Mutating a nanobody against DctD

The starting design is a 121-residue nanobody that sits against a mostly helical face of DctD, a C4-dicarboxylate transport transcriptional regulatory protein from Zetaproteobacteria. Every structure and binding outcome here is computed, and nothing has been measured.

The target sequence, possibly a single domain of the protein: MPIYIVDDNSDLSEFLSCLLTDIGYTTHSFSHPSDAIAHMQKTRQKPSILITDYNLPAMNGFELHLKALSLFENIKTIVISGRNVSEKIGKLHFLQKPFSPDEIAQLIQSIKTNDE

The starting nanobody, numbered sequentially along its chain: QVQLQESGGGLVQAGGSLRLSCTTSGFFSRFLILSWFRQAPGEEREFVGAIRLSDGSTDYADSVKGRFTISRDNAKNTFYLQMNSLKTEDTAVYYCARRYEYEGVQYPQVWGQGTQVTVSS

Structure prediction before any mutation:
């Protein structure tokens, strides 16, 4: 199952895709949250992890998580932001930019291990 | 996991030329810095040169400027170190490396295994 990356910053989306592909993950990138939701609906495939920026066009990353949750049980979501928004995202995982490749790789591995 | 493999090392006479290759299992992207380092016995690993893939800019150690040139073949996921006018002090194990750079932050290097270059007088 692929990791979804939702960020309207195309440079960051491409960077994350390169980084995660290098360590063995398959990714799908979306610049608009509605495209990510439409892809989930069309494919009926749950993403293994939803990685989303907090600030998106039309909605924030927490709202995107809630929409994904209406489609699939147990959506695992990492919110990324240049500001500390941890108080605004409930129990979701949070990474503040800038973060190292080790930080995101370890977080993803932790999430996947707990899913077992 | 991305892997790097050097090749092309060997024995060469002073004044000669040698081209090293580094093949990587990952694709090149505009976020990469591709580098060569070297290490002589009993010395720390030293920077030789790098190319930033975002703009093609290069940087070389003063000791090799004008003699060494980095190039790449994106289709083969391979980059090169062309070494001309070799000197005995260029004798070292040469390592290729790659790292990501994003928004001014440089990420840790991924290293190759090394290839021996020996320059005889």
């Amino acid at each position: 199952m692929p990791i979804y990356i939702v960020d309207d910053n195309s440079d960051l989306s491409e960077f994350l895709s390169c980084l995660l592909t290098d360590i063995g993950y398959t990714t799908h990138s979306f610049s608009h949250p509605s495209d990510a939701i439409a892809h989930m609906q069309k494919t009926r495939q749950k993403p293994s992890i939803l990685i989303t920026d907090y600030n998106l066009p039309a909605m924030n990353g927490f709202e995107l998580h809630l929409k994904a949750l209406s489609l699939f049980e147990n959506i695992k979501t990492i919110v990324i932001s240049g500001r500390n928004v941890s108080e605004k995202i409930g129990k979701l995982h949070f990474l503040q930019k800038p973060f190292s490749p080790d930080e995101i790789a370890q977080l993803i591995q932790s999430i996947k291990t707990n899913d077992e | 996991q991305v892997q790097l493999q050097e090749s092309g090392g060997g024995l060469v006479q002073a004044g000669g030329s040698l081209r090293l290759s580094c093949t990587t299992s990952g694709f090149f992207s505009r976020f990469l810095i591709l580098s060569w380092f070297r290490q002589a016995p009993g010395e720390e690993r030293e920077f030789v040169g790098a190319i930033r893939l975002s703009d093609g800019s290069t940087d070389y150690a003063d000791s090799v400027k004008g003699r060494f040139t980095i190039s790449r073949d994106n289709a083969k996921n391979t980059f090169y170190l062309q070494m001309n006018s070799l000197k005995t002090e260029d004798t070292a194990v040469y390592y290729c490396a790659r790292r990501y750079e994003y928004e001014g932050v440089q990420y840790p290097q991924v290293w190759g295994q090394g290839t021996q270059v020996t320059v005889s007088s």

The nanobody's Phe31, in the CDR1 loop, and Tyr100, Tyr102 and Tyr107, in CDR3, gather around the target's Phe15. Nearby, its Arg30 forms salt bridges with the target's Asp11 and Glu14, while its Arg98 and Val2 hold the target's Asp22.

Is there any binding penalty from asparagine in place of Tyr100? Yes, a large predicted one. The tyrosine rests against the target's Phe15, Cys18, Leu19 and Asp22 and hydrogen bonds to Asp22. With asparagine, no reliable pose emerges, perhaps because a short polar group cannot cover this mostly greasy patch. The start remains the working design.

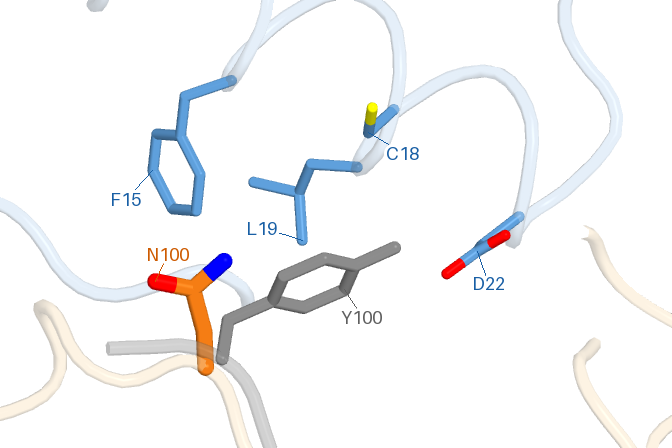
Asparagine (new side chain, orange) in place of Tyr100 (old, gray), overlaid on the earlier pose by the target's Phe15, Cys18, Leu19 and Asp22 (blue). The close-ups each come from a single predicted structure, whose polar contacts are dashed; the text counts only contacts that most of the models share.

Would glutamine in place of Phe27, with serine in place of Tyr107, tighten or loosen the grip on the target? Tighten it, the prediction says. Phe27 has no lasting contact, and glutamine only grazes the target's Asp22. Serine keeps the target's Pro101 but gives up Phe15, Ser100 and a hydrogen bond to the Phe99 backbone. Meanwhile the nanobody's Tyr100, Val105 and Pro108 gain contacts with the target's Pro101, Ser100 and Asp102, respectively. A smaller residue may let CDR3 settle differently, though neither mutation can take sole credit. Both enter the working design.

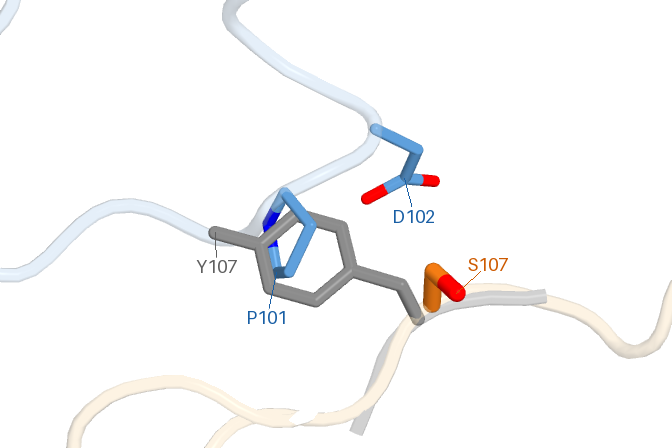
Serine in place of Tyr107, with the old nanobody overlaid on the new pose, by the target's Pro101 and Asp102.

Does tyrosine in place of Arg30 make the nanobody less effective at binding? Yes, it is predicted to be far less effective. Arginine pairs with the target's Asp11 and Glu14, and the mutant cannot be placed with confidence. A neutral ring is probably no substitute for positive charge beside these acids, and Arg30 stays.

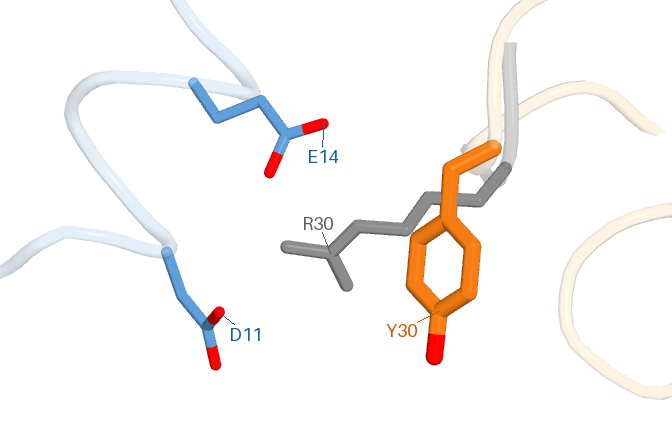
Tyrosine in place of Arg30, overlaid on the earlier pose by the target's Asp11 and Glu14.

Does arginine in place of Val105 carry a binding penalty? No, it brings a predicted bonus and joins the working design. Valine touches only the target's Ser100, whereas arginine lies along Pro98, Phe99 and Ser100. No salt bridge appears, so the benefit may come from its longer reach across this loop.

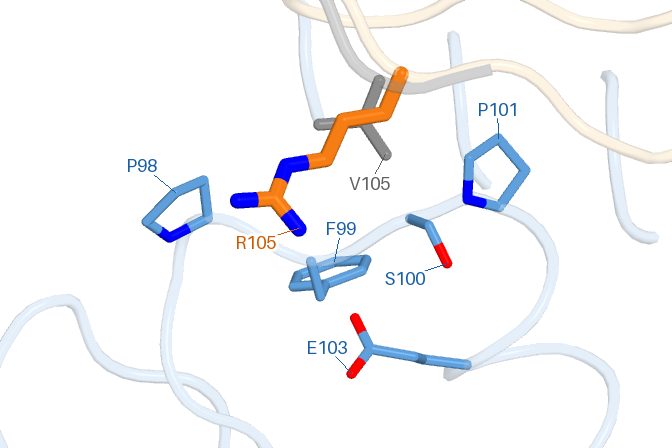
Arginine in place of Val105, by the target's Pro98, Phe99, Ser100 and Pro101.

On this updated design, would asparagine in place of Tyr100 tighten or loosen the grip? Loosen it greatly, by prediction. The tyrosine now also touches the target's Pro101 and hydrogen bonds to the Cys18 backbone. Asparagine again leaves no trustworthy pose, so the gains elsewhere do not appear to compensate, and it is dropped.

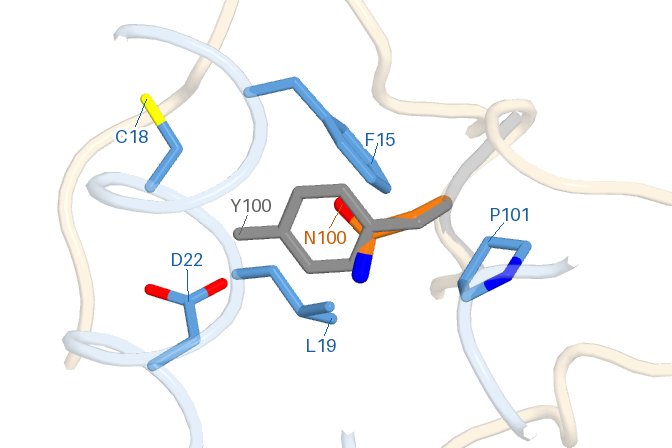
Asparagine in place of Tyr100, overlaid on the earlier pose by the target's Phe15, Cys18, Leu19, Asp22 and Pro101.

Does aspartate in place of Tyr100 render the nanobody less effective? Yes, modelled binding is weaker, and the mutation is left behind. Of the tyrosine's partners on the target, aspartate keeps only Pro101, and the nanobody's Val2 loses its backbone hydrogen bond to the target's Asp22. A short acid seems poorly suited to a hydrophobic patch with another acid at its edge.

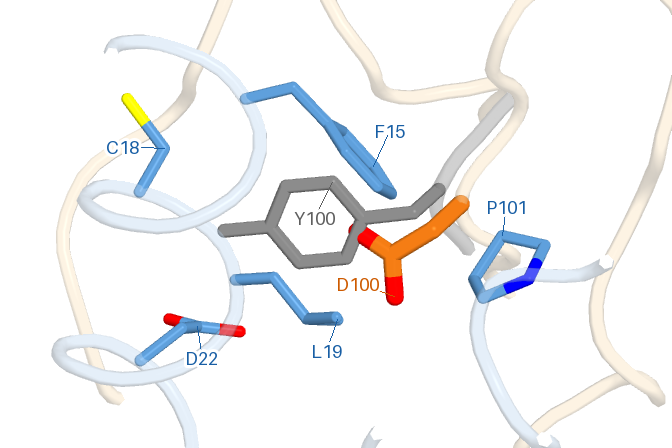
Aspartate in place of Tyr100, by the target's Phe15, Cys18, Leu19, Asp22 and Pro101.

Any binding penalty from leucine in place of Tyr100? Essentially none is predicted, and no bonus either, so tyrosine stays. Leucine still covers the target's Phe15, Cys18 and Leu19, though it loses Asp22, Pro101 and the hydrogen bonds, and the nanobody's Ser29 slips off the target's Cys18. Hydrophobic coverage looks like this position's main job.

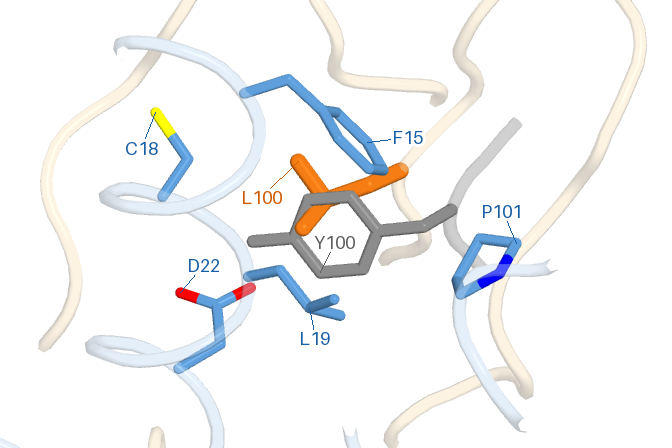
Leucine in place of Tyr100, by the target's Phe15, Cys18, Leu19, Asp22 and Pro101.

Would phenylalanine in place of Tyr102, with glutamine in place of Arg105, tighten or loosen the modelled grip? Likely neither, and the pair is not kept. Phenylalanine retains the target's Leu12 and Phe15 and adds Asp11, while glutamine holds Phe99 and Ser100 but misses Pro98. This suggests that the nanobody can do without a charge at 105.

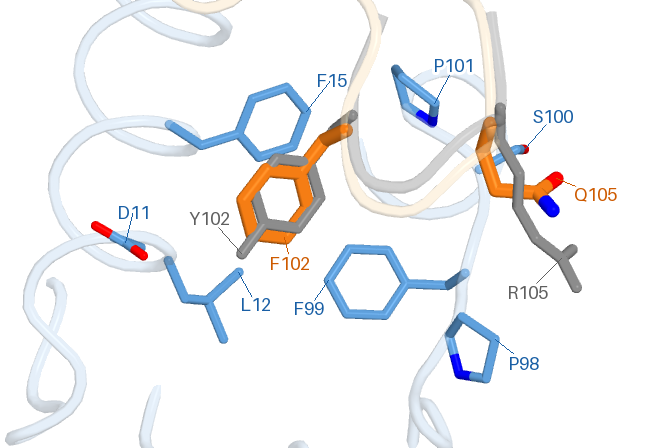
Phenylalanine in place of Tyr102 and glutamine in place of Arg105, by the target's Asp11, Leu12, Phe15 and Pro98 through Pro101.

Does arginine in place of Tyr100 make binding less effective? Yes, far less in the prediction, and it is discarded. Where tyrosine covers the patch around the target's Phe15, arginine finds no stable partner, and the nanobody shifts its pose. Burying a charge there is probably costly, even with the target's Asp22 nearby.

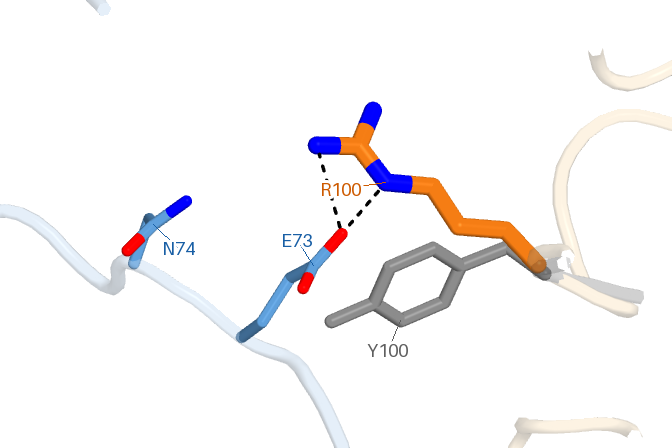
Arginine in place of Tyr100, with the old nanobody overlaid on the new pose, by the target's Glu73 and Asn74.

Is there a penalty for serine in place of Arg30 together with phenylalanine in place of Tyr100? Yes, predicted binding weakens, so the working design stands. Serine loses the salt bridges to the target's Asp11 and Glu14 and makes no regular contact. Phenylalanine keeps the target's Phe15, Cys18, Leu19 and Asp22, without Pro101 or the hydrogen bonds. The lost charge is the likelier cause, but this design alone cannot separate the two.

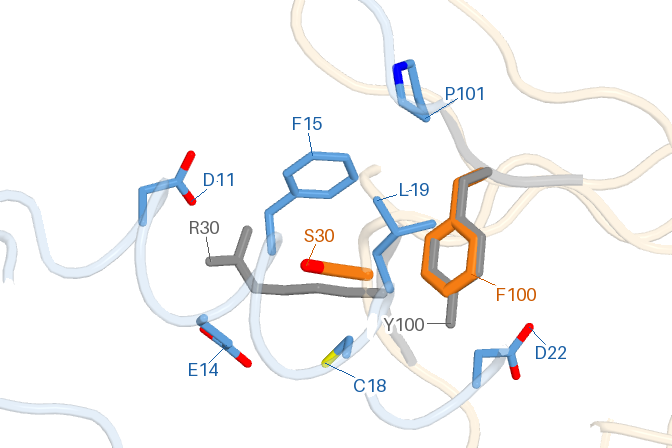
Serine in place of Arg30 and phenylalanine in place of Tyr100, by the target's Asp11, Glu14, Phe15, Cys18, Leu19 and Asp22.

Would phenylalanine in place of Tyr102, on its own, tighten or loosen the grip? Neither is expected, and tyrosine is retained. Both rings lean on the target's Leu12 and Phe15, and phenylalanine also meets Asp11. The hydroxyl seems to add little.

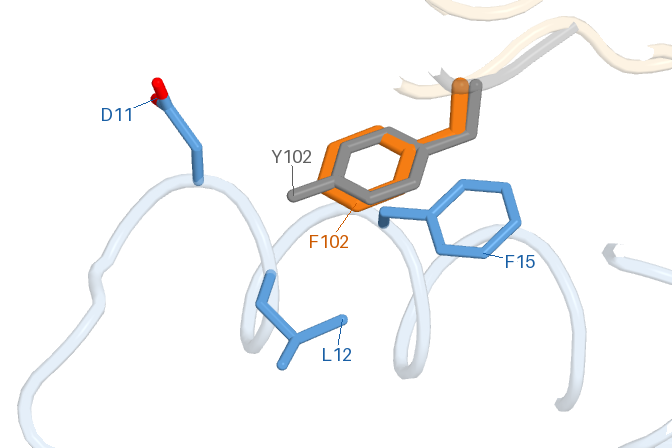
Phenylalanine in place of Tyr102, by the target's Asp11, Leu12 and Phe15.

Do leucine in place of Tyr100 and tyrosine in place of Ser107 leave the nanobody less effective? Yes, computed binding is weaker, and neither is adopted. Leucine again covers the target's Phe15, Cys18 and Leu19, while the restored tyrosine, like serine, touches only Pro101. The nanobody's Ser29 and Pro108 lose the target's Cys18 and Asp102, respectively. Since leucine alone is tolerated, bulk at 107 is the probable burden, at least in this pairing.

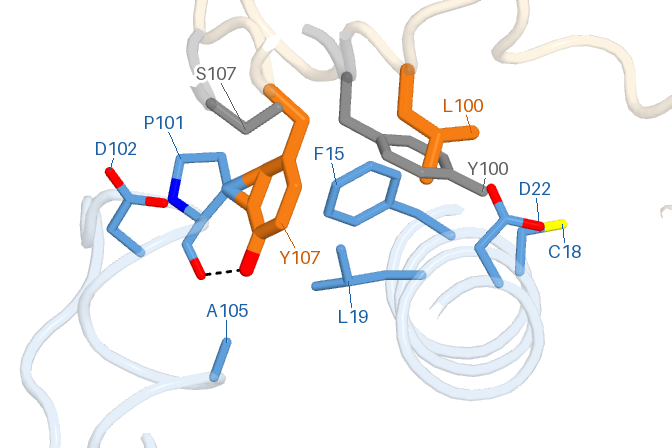
Leucine in place of Tyr100 and tyrosine in place of Ser107, by the target's Phe15, Cys18, Leu19, Pro101 and Asp102.

Any cost from threonine in place of Ser29 plus phenylalanine in place of Tyr102? The prediction shows no real cost or gain, and the working design is unchanged. Threonine touches the target's Cys18 as serine does, and phenylalanine again adds Asp11 to the ring's contacts with Leu12 and Phe15. Threonine's extra methyl group apparently finds little to do.

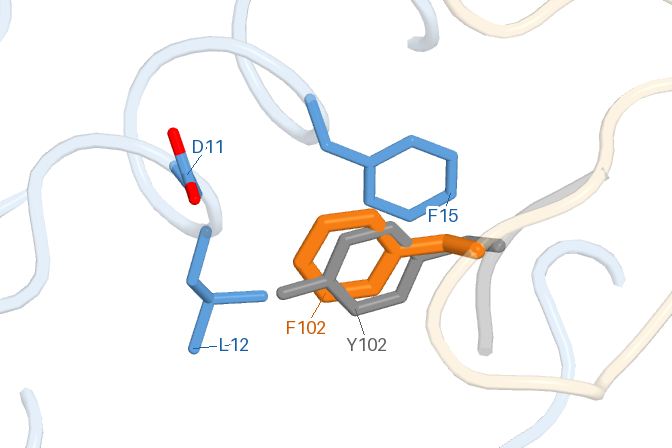
Phenylalanine in place of Tyr102, beside the target's Asp11, Leu12 and Phe15.

Would aspartate in place of Phe31 tighten or loosen the hold? Loosen it sharply, according to the prediction, so Phe31 stays. The ring spans the target's Glu14, Phe15 and Cys18, while aspartate reaches only Phe15. It probably suffers both from lost hydrophobic surface and from repulsion by the target's Glu14. A new contact between the nanobody's Glu103 and the target's Pro98 does not rescue it.

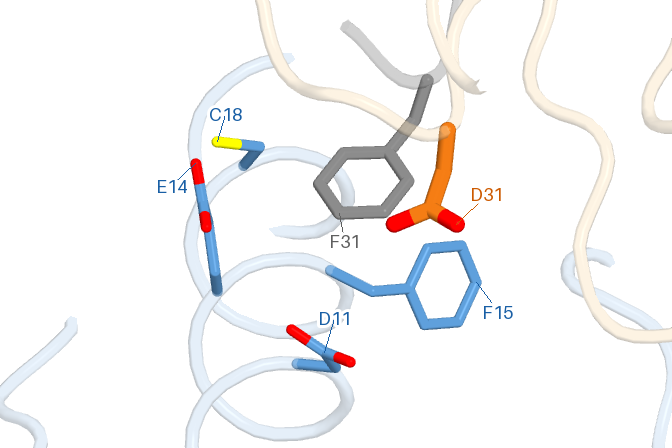
Aspartate in place of Phe31, by the target's Asp11, Glu14, Phe15 and Cys18.

Does phenylalanine in place of Tyr100, alone, make the nanobody less effective? No, it is predicted to be about equally effective, and tyrosine remains. The hydrogen bonds go, but the ring still meets the target's Phe15, Cys18, Leu19, Asp22 and Pro101. This agrees with the leucine result and points to the loss of Arg30 as the trouble in the earlier pairing.

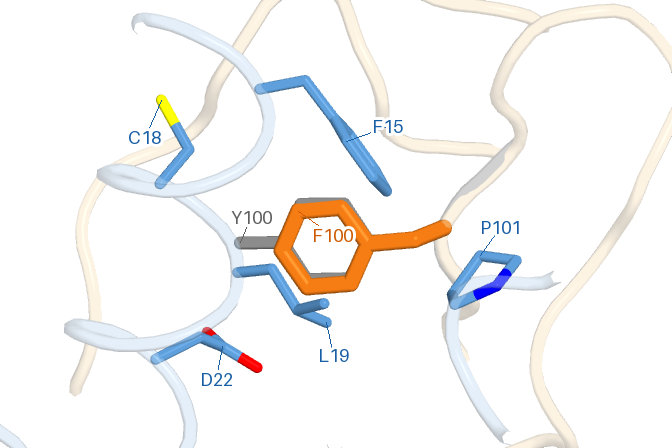
Phenylalanine in place of Tyr100, by the target's Phe15, Cys18, Leu19, Asp22 and Pro101.

Is there any binding penalty from histidine in place of Pro108? None: it is a predicted bonus, and it is kept. Proline simply rests against the target's Asp102. Histidine keeps that contact and hydrogen bonds to Asp102 through both backbone and side chain. Proline has no hydrogen bond donor in either place, which plausibly explains the gain.

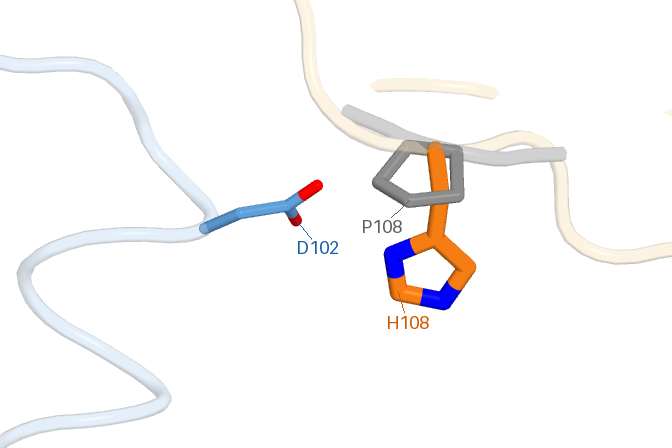
Histidine in place of Pro108, by the target's Asp102.

That design is the best overall, with Gln27, Arg105, Ser107 and His108 as its changes. It is predicted to bind far better than the start, with a confidently modelled interface.

Its sequence: QVQLQESGGGLVQAGGSLRLSCTTSGQFSRFLILSWFRQAPGEEREFVGAIRLSDGSTDYADSVKGRFTISRDNAKNTFYLQMNSLKTEDTAVYYCARRYEYEGRQSHQVWGQGTQVTVSS

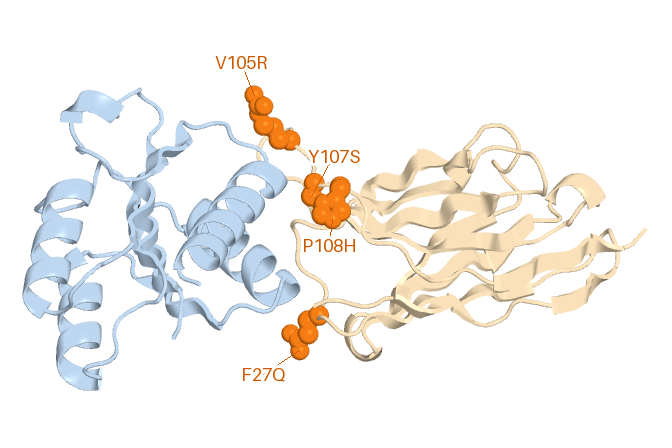
The whole final complex, with the target pale blue, the nanobody pale orange and side chains that differ from the start as orange spheres.

Against this target, the predictions favor a hydrophobic center with polar partners around it. The nanobody's position 100 needs a sizeable, largely nonpolar side chain over the target's Phe15, Cys18 and Leu19, with tyrosine, phenylalanine and leucine serving about equally. Rings at nanobody positions 31 and 102 complete that center. The target's Asp11 and Glu14 are best met by arginine at 30, and its Asp22 is held by the nanobody's Arg98 and Val2, whose replacement is untested.

Along the target's stretch from Pro98 to Asp102, the predictions favor a nanobody with a long side chain at 105, probably a small one at 107, and hydrogen bond donors at 108. They argue against asparagine or a charge at 100, an acid at 31, and giving up the arginine at 30.